The binder covers a surface of a DUF306 domain-containing protein from Hyphomicrobiales that is made mostly of loops, along with short helical segments and parts of strands. Aromatic and aliphatic side chains lie there among polar and acidic ones. The binder, a 94-residue minibinder, meets this surface with its second and third helices. Every structure and every effect on binding described here comes from computation, not experiment.

Target sequence: MTKTAAALALLLSLGASSAHAAPAGKPDFLGKWTIVSSQPAPWSKPGGKPVASDLKALIGHDVTFRKDRIDAPSPLRCRKPHYEIKAYTPDLLFQGSLTDPDKQATALGYGKSMATLETGCEGAFDFHFLDNDSAMFGLNNRLYRLERKKP

Starting binder sequence: MNEEAKKLFKEQEELVKKFENPNLTAFERKKIVREFFAKQIELMKFMPPEDQKKLRKIAQENFEELNKNPEALKKYLESVEKIYPEVGKSRKKQ

Co-folded model of the target and the binder:
């Protein structure tokens, strides 16, 4: 992914290209989100069971990104975030865990460049945006989907 | 053998040494692992696709241990050198 390709995508109506992720210093991610679902991560072992306490603590609960804290269930909660937005390629998603990155990223709904929120929090979760209103994070061999909560 | 691959490997060795520090916070630990795998992805670009796939599978199979166990990260880096020995040549002559 090059800067030139990203610039051209901004001028074209390539699906949601006009919804390009916020640059550094423009916090599109701020606000309330809900963890709506999860799925086994591509690197999870077949037949692996989810951590039941994770599902109960996370699914259906809100994550609120504020400038000075993250209000969320315990594993995601953070008192002093240091947010950074970076452009990730499929190779970098989920700490490089995808064995066939381009194919698996596409299957998850990602493109060639994804805005990624690094929070700087203990726990150090990365949130990989699908678009302005949806993202995923990984925990204990599962991917959890966040959707922006409408007012 | 290009010098960028050897440089990336040396940087990964230094990250493993940092990861061995028992006093790291969870934030510091995640930052080291993130940097390690960013460098690993760049290093793998010098390898045939089959070797890249093998190394990604090893990381996939050891995902949780690689995030918390310094010995696991060290063994992963030994696998990298085993699959792509060119990164170790500087230690023999240099």
């Amino acid at each position: 992914m090059t800067k030139t390709a990203a610039a051209l995508a901004l001028l074209l109506s390539l699906g949601a290209s006009s919804a390009h992720a916020a640059p550094a210093g423009k916090p599109d991610f701020l606000g309330k989100w809900t963890i709506v679902s999860s799925q086994p991560a591509p690197w999870s072992k077949p037949g692996g069971k989810p951590v039941a306490s994770d599902l109960k603590a996370l699914i259906g609960h809100d994550v609120t990104f504020r400038k000075d804290r993250i209000d969320a269930p315990s594993p995601l909660r953070c008192r002093k975030p240091h947010y950074e937005i970076k452009a990730y390629t499929p190779d970098l998603l989920f700490q490089g865990s995808l064995t066939d990155p381009d194919k698996q990223a596409t299957a998850l709904g990602y493109g060639k460049s994804m805005a990624t929120l690094e929070t700087g929090c203990e726990g150090a979760f990365d949130f990989h945006f699908l678009d302005n209103d949806s993202a995923m994070f990984g925990l204990n061999n599962r991917l959890y989907r966040l959707e922006r909560k409408k007012p | 053998m290009n010098e960028e691959a050897k440089k990336l490997f040396k940087e990964q060795e230094e990250l493993v040494k940092k990861f061995e520090n028992p006093n790291l916070t969870a934030f510091e630990r995640k930052k080291i692992v993130r940097e390690f795998f960013a460098k690993q992805i760049e290093l793998m670009k010098f390898m045939p696709p089959e070797d890249q796939k093998k190394l990604r599978k090893i990381a996939q199979e050891n995902f949780e241990e690689l995030n918390k166990n310094p010995e696991a990260l060290k063994k992963y880096l030994e696998s990298v050198e085993k699959i792509y020995p060119e990164v170790g040549k500087s230690r023999k002559k240099q």

Each step changes the template, which is the best design so far and is initially the starting binder.

## Step 1: N67S

Binder N67, on helix 3, forms a hydrogen bond with target Q95. If N67S is made, the binder is predicted to bind the target less well. The variant cannot be placed reliably on the target, perhaps because serine is too short to reach Q95 as the amide does. The template keeps N67.

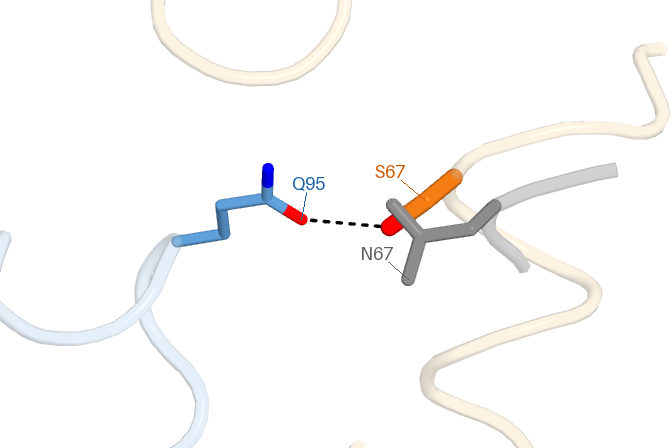
N67S beside target Q95, with the old side chain in gray, the new one in orange and the target in blue. Here and below, any dashes link polar atoms that lie close in one sampled model; only those that persist from model to model count as bonds in the text.

## Step 2: F27M/K30E/R56M

On helix 2, F27 rests against target G120 and K30 against target A124. On helix 3, R56 hydrogen-bonds to the backbone of target L98 and touches T99 and P101. Judged against the template, the F27M/K30E/R56M variant has a looser predicted hold. Its position is uncertain, and it is discarded. Removing two positive charges and adding a negative one may suit this acidic surface poorly, but no single change can be blamed.

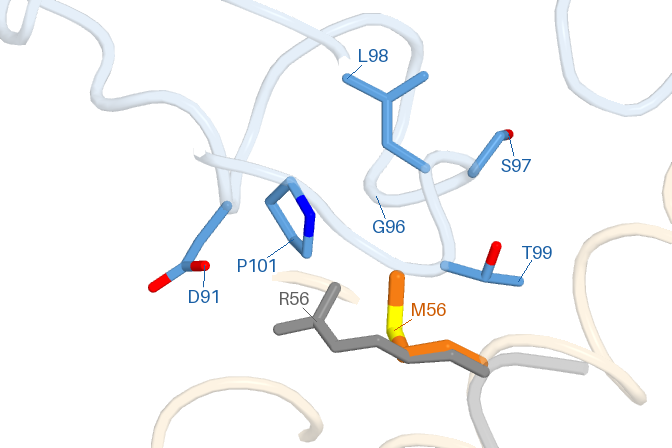
R56M, laid onto the earlier design's pose, with target D91, L98, T99 and P101.

## Step 3: F27A

This change trims the binder ring that lies over target G120 to a methyl group. The computed binding verdict for F27A is a worsening, and no dependable arrangement of the complex emerges. Glycine leaves the target backbone exposed, and a broad side chain probably covers it as alanine cannot. F27 stays.

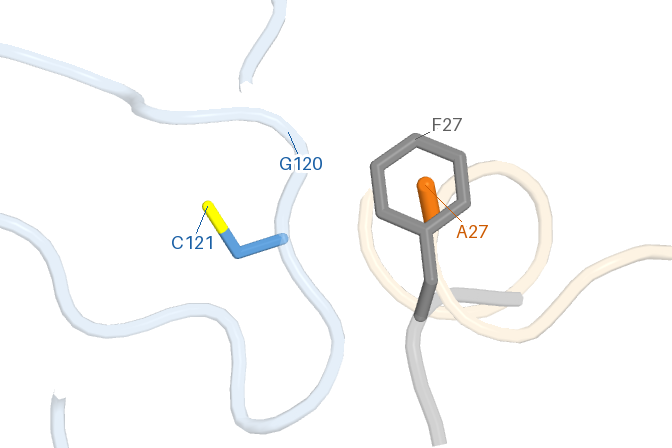
F27A near target G120 and C121.

## Step 4: E13L/Q60K/Y84F

Binder Q60, on helix 3, leans on target W43. Neither E13 in helix 1 nor Y84 in a loop has a lasting contact with the target. If E13L/Q60K/Y84F is made, the binder is expected to bind far better, and this variant becomes the template.

K60 touches both W43 and S97 of the target, while L13 and F84 remain off the interface. Binder E64 gains packing and a hydrogen bond with target W43, R56 gains packing with target L98, and A26 loses its contact with target E122. Lysine's long aliphatic stem may suit the tryptophan ring, and the other two changes could act through the binder's fold. The gain belongs to the set as a whole.

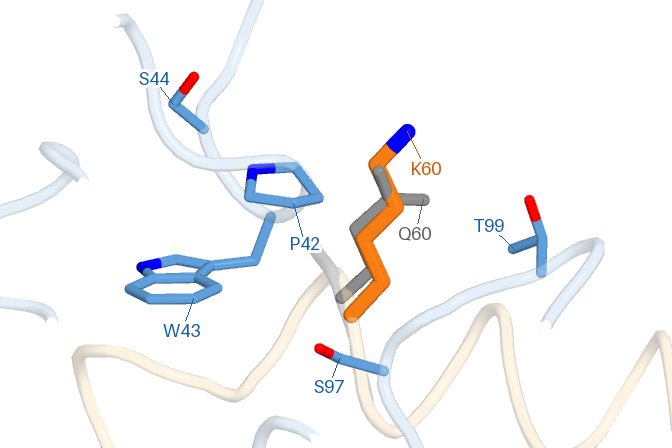
Q60K with target W43, S97 and neighboring residues.

## Step 5: V33Y/K60Q/E64M

Binder V33, on helix 2, sits against target Q95, and K60 against target W43 and S97. E64, on helix 3, contacts target W43, N140 and N141, with hydrogen bonds to W43 and the N141 backbone. Relative to the template, the modelled hold of V33Y/K60Q/E64M is far looser. The variant has no credible placement and is dropped. Methionine cannot reproduce the glutamate's hydrogen bonds, and tyrosine may crowd Q95, although these effects are not separated.

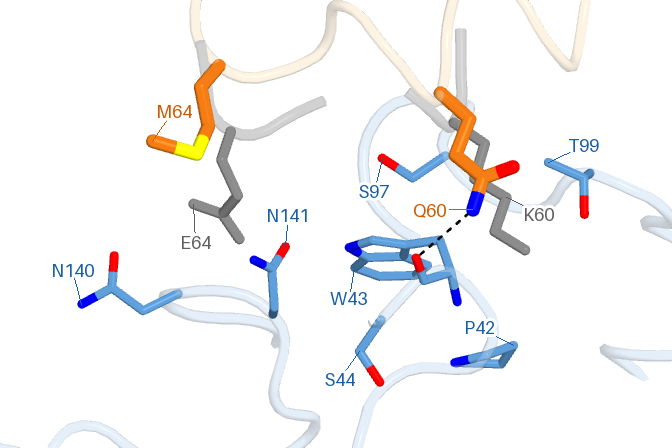
K60Q and E64M with target W43, S97, N140 and N141.

## Step 6: A38N/R56K/F63I

Binder A38, on helix 2, only grazes target L92. R56 forms a salt bridge with target D91 and lies along L98, T99 and P101. F63, on helix 3, nestles against target W43, F94 and Q95. For A38N/R56K/F63I, the predicted verdict is greatly worsened binding, with the binder's position unresolved. Lysine keeps the charge but shortens the reach, isoleucine gives up an aromatic face, and asparagine puts a polar group beside a leucine. Any of these could contribute, and none is kept.

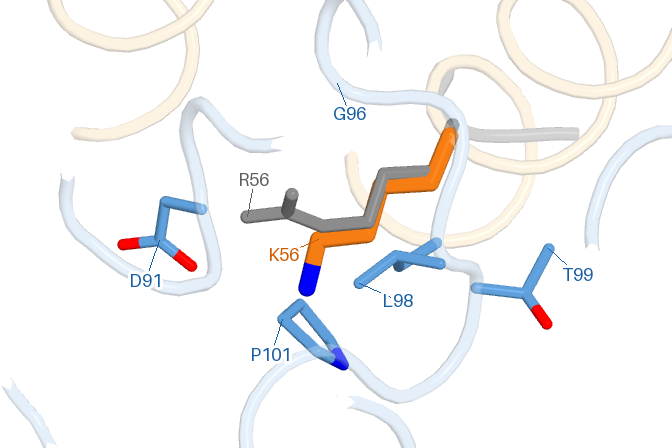
R56K, laid onto the earlier design's pose, with target D91, L98, T99 and P101.

## Step 7: F63Y

This change adds a hydroxyl to the binder ring that meets target W43, F94 and Q95. With F63Y, the binder is predicted to bind better, and the variant becomes the template. Y63 keeps the same partners, and binder F27 gains contact with target E122. Tyrosine preserves the aromatic packing and may suit the partly polar surroundings. No new hydrogen bond appears, however, so the contacts do not fully explain the gain.

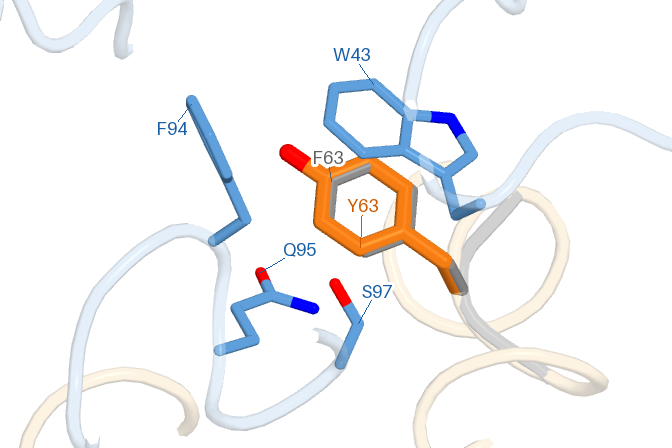
F63Y among target W43, F94, Q95 and S97.

## Step 8: Y63K

A flexible, positively charged chain replaces the binder ring lying against target W43, F94 and Q95. Judged against the template, the Y63K variant's predicted hold is far looser. No well-defined complex is obtained. Lysine probably cannot supply the flat surface that the target's two aromatic residues favor, and Y63 is retained.

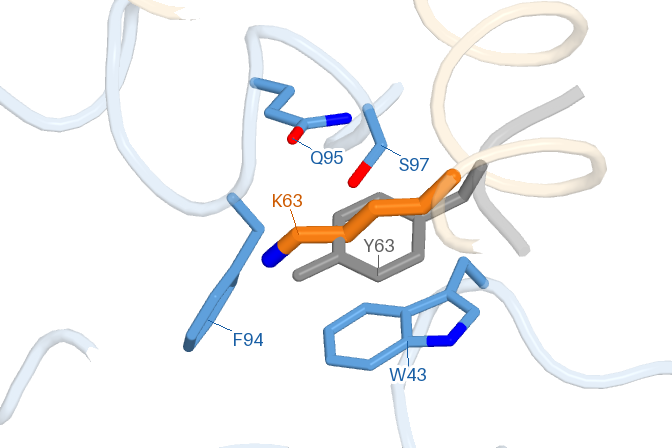
Y63K, laid onto the earlier design's pose, with target W43, F94, Q95 and S97.

## Step 9: K30L/R34Q/K60S

Binder K30 hydrogen-bonds to target Q95 and touches A124. R34, a turn further along helix 2, lies against target E118 and forms salt bridges with E118 and D126. K60 contacts target W43 and S97. The computed verdict on K30L/R34Q/K60S is much worsened binding. The variant cannot be positioned with confidence and is set aside. It removes three positive charges and shortens the side chain beside W43, so losses in both charge pairing and packing are plausible.

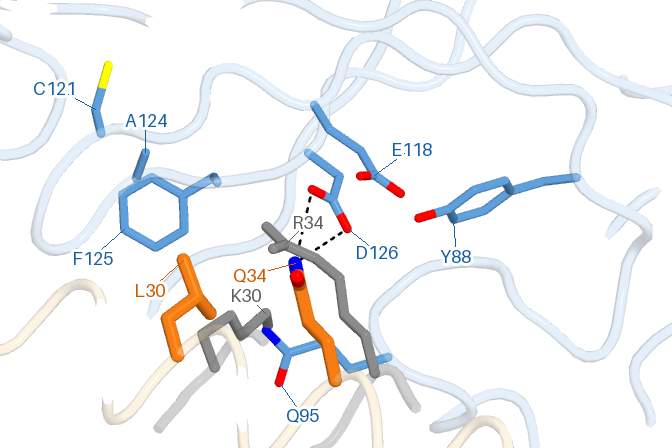
R34Q and K30L with target Y88, Q95, E118, A124 and D126.

## Step 10: R34Q

Here the only change is to the binder arginine that bridges target E118 and D126. If R34Q is made, the binder is expected to bind far less well, and its placement becomes unreliable. Glutamine is polar but shorter and neutral, so it cannot form either salt bridge. This change alone is enough for a large predicted loss and could account for step 9. R34 stays.

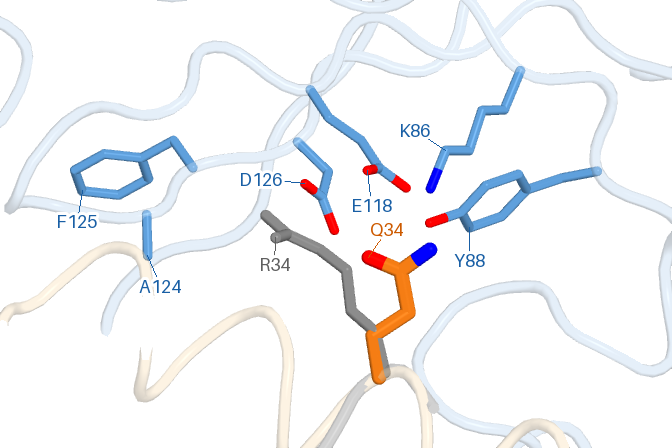
R34Q, laid onto the earlier design's pose, with target Y88, E118 and D126.

## Step 11: Y63E

An acidic side chain takes the place of the binder tyrosine beside target W43, F94 and Q95. Compared with the template, Y63E has a far looser modelled hold and no settled position. Since both lysine and glutamate fare badly here, the likely cause is loss of the ring or burial of a charge of either sign. The template is unchanged.

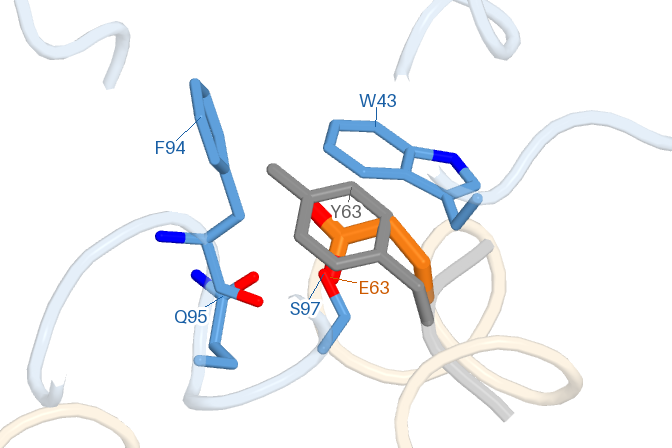
Y63E among target W43, F94, Q95 and S97.

## Step 12: A59W/Y63W/E64S

Binder A59, on helix 3, just brushes target Q95, G96 and S97. Y63 meets target W43, F94 and Q95, while E64 hydrogen-bonds to target W43 and N141 and touches N140. The predicted binding verdict for A59W/Y63W/E64S is a severe worsening. No trustworthy complex results, and the variant is discarded. Two tryptophans a turn apart may overfill the space against the target loop, and serine may fall short of the glutamate's partners. Whether W63 alone would fit remains open.

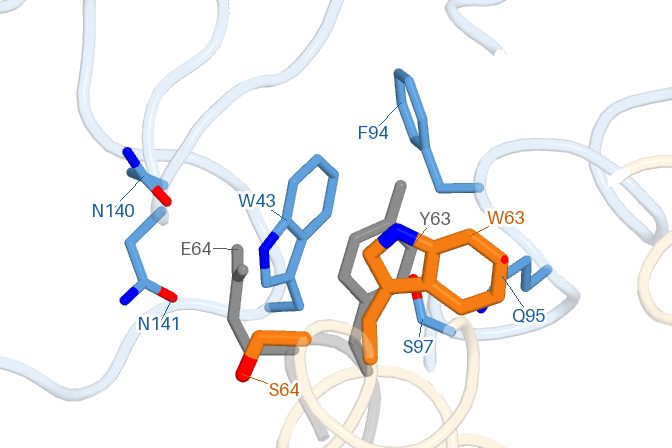
Y63W and E64S, laid onto the earlier design's pose, with target W43, F94, Q95, N140 and N141.

## Step 13: F27Y/F37Q/I41H

Along binder helix 2, F27 covers target G120 and E122, F37 rests on target Q95, and I41 touches target D91 and L92. If F27Y/F37Q/I41H is made, the binder is predicted to bind far worse. Its location on the target is uncertain, and the changes are dropped. Each adds polarity to a nonpolar face of the helix, which together may weaken packing against the target or within the binder.

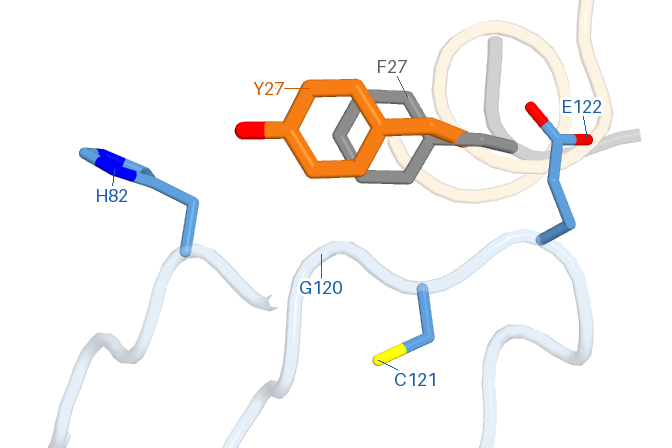
F27Y, laid onto the earlier design's pose, with target H82, G120, C121 and E122.

## Step 14: R34Q/K57L/E64L

Binder R34 pairs with target E118 and D126, K57 on helix 3 only skims target T99, and E64 engages target W43, N140 and N141. Set against the template, the computed hold of R34Q/K57L/E64L is far looser, without a reliable placement. Leucine at 64 offers no side-chain hydrogen bonds, but R34Q is already damaging alone, so little can be inferred about either leucine. The template stands.

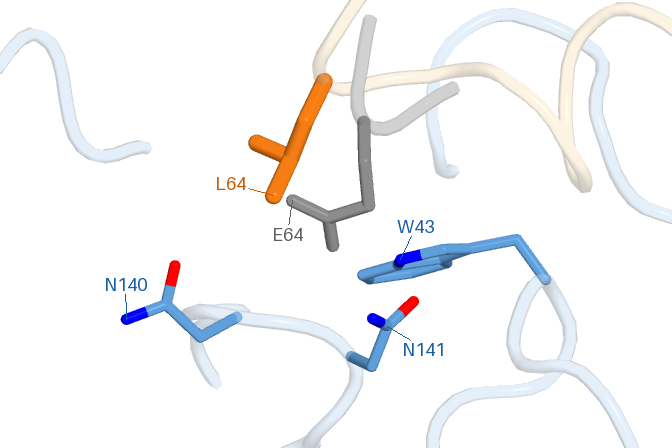
E64L, laid onto the earlier design's pose, with target W43, N140 and N141.

## Step 15: L13E/K60Q/Y63F

These changes restore three starting residues. Binder L13 is off the interface, K60 touches target W43 and S97, and Y63 touches target W43, F94 and Q95. The modelled verdict on L13E/K60Q/Y63F is worsened binding, so the template is kept.

E13 stays clear of the target, Q60 and F63 keep their positions' partners, and Q60 adds a hydrogen bond to the S97 backbone. Binder A59 gains packing with target S97, and N67 hydrogen-bonds to target Q95. However, F27 loses target E122, and E64 loses its packing with target W43 and N140. The new hydrogen bonds evidently do not compensate. Undoing step 7 probably explains some of the decline.

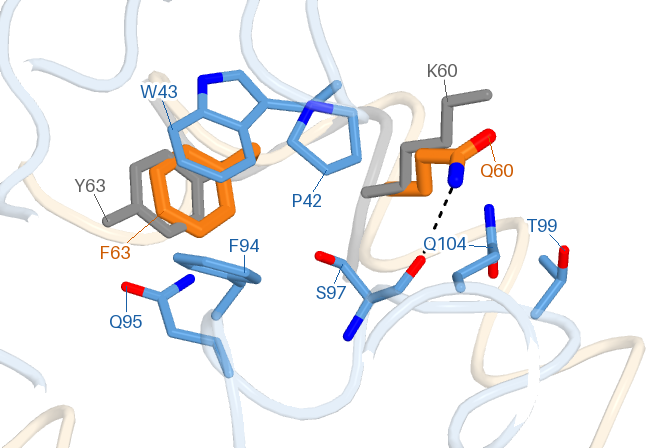
K60Q and Y63F with target W43, F94, Q95 and S97.

## Step 16: R34Q/R56M/K57M

Binder R34 forms salt bridges with target E118 and D126. R56 forms one with target D91 and lines L98, T99 and P101, while K57 has only a glancing contact with T99. With R34Q/R56M/K57M, the binder is expected to bind far less well. The variant has no convincing position and is not kept. Both arginines lose their charge pairing, though R34Q alone could explain the result.

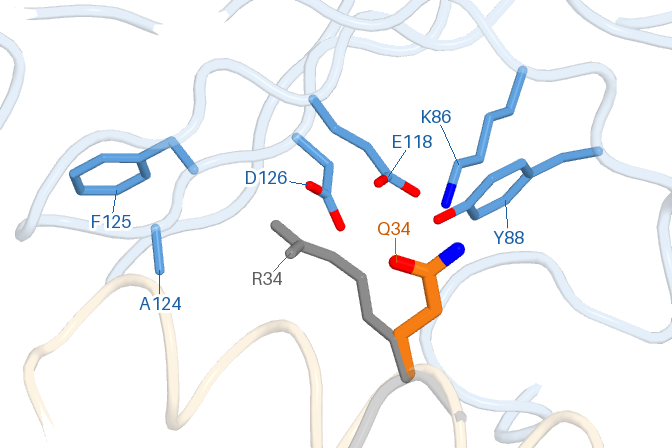
R34Q, laid onto the earlier design's pose, with target Y88, E118 and D126.

## Step 17: I41L/E64N/S90G

Binder I41 lies against target D91 and L92. E64 contacts target W43, N140 and N141, hydrogen-bonding to W43 and the N141 backbone. S90, in a binder loop, has no persistent target contact. Judged against the template, the I41L/E64N/S90G variant's predicted hold is far firmer, and it becomes the template.

L41 keeps the same partners, N64 makes only a hydrogen bond to target N141, and G90 stays off the interface. Binder K30 gains a hydrogen bond to the backbone of target A124 and packing with D126. R34 trades packing with target E118 for Y88 while keeping its salt bridges. F27 loses target E122, and R56 loses its packing with target L98. Leucine may let helix 2 settle more favorably, and asparagine keeps a polar link while removing a negative charge near an acidic surface. No variant isolates these contributions.

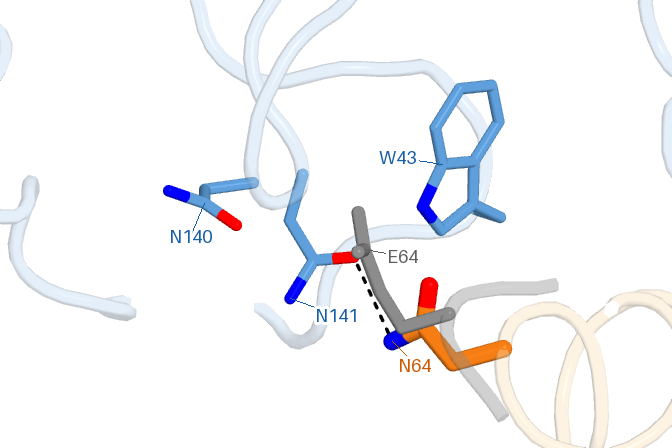
E64N with target W43, N140 and N141.

## The resulting design

The best design overall is the step 17 variant, which carries E13L/I41L/Q60K/F63Y/E64N/Y84F/S90G. Its interface is modelled with confidence, and it is predicted to bind far better than the starting binder.

Final binder sequence: MNEEAKKLFKEQLELVKKFENPNLTAFERKKIVREFFAKQLELMKFMPPEDQKKLRKIAKENYNELNKNPEALKKYLESVEKIFPEVGKGRKKQ

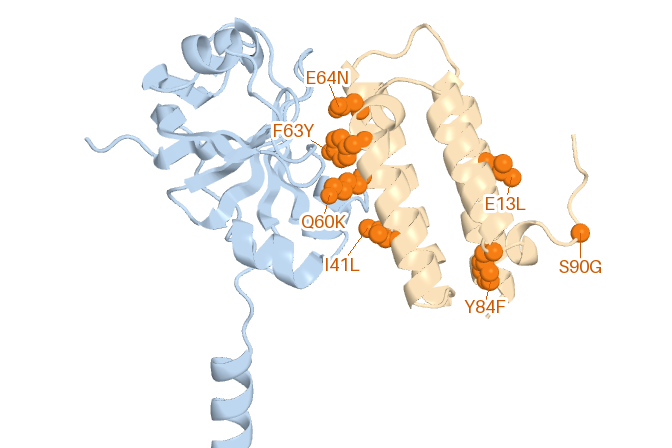
The final complex, with the target in pale blue, the binder in pale orange and the side chains that differ from the start as orange spheres.

## What the predictions favor

On binder helix 2, the predictions favor positive charge facing the target's acidic patch. R34 bridges target E118 and D126, and K30 pairs with D126 and the A124 backbone. Nonpolar side chains flank them: F27 over target G120, F37 on Q95, and A38 and L41 against L92.

On helix 3, they favor an aromatic ring at 63 against target W43, F94 and Q95, with tyrosine preferred to phenylalanine. Asparagine at 67 suits the hydrogen bond to target Q95. The best design also has R56 pairing with target D91 and the L98 backbone, a small A59 beside S97, K60 along W43, and N64 bonding to N141. Like positions 30, 37, 38 and 41, these four were changed only in combinations, so their individual preferences are less certain.

The predictions most clearly disfavor neutralizing R34 with glutamine, putting a charged residue at 63, and shrinking F27 to alanine or N67 to serine. More tentatively, they argue against crowding helix 3 with tryptophans or making the nonpolar face of helix 2 more polar.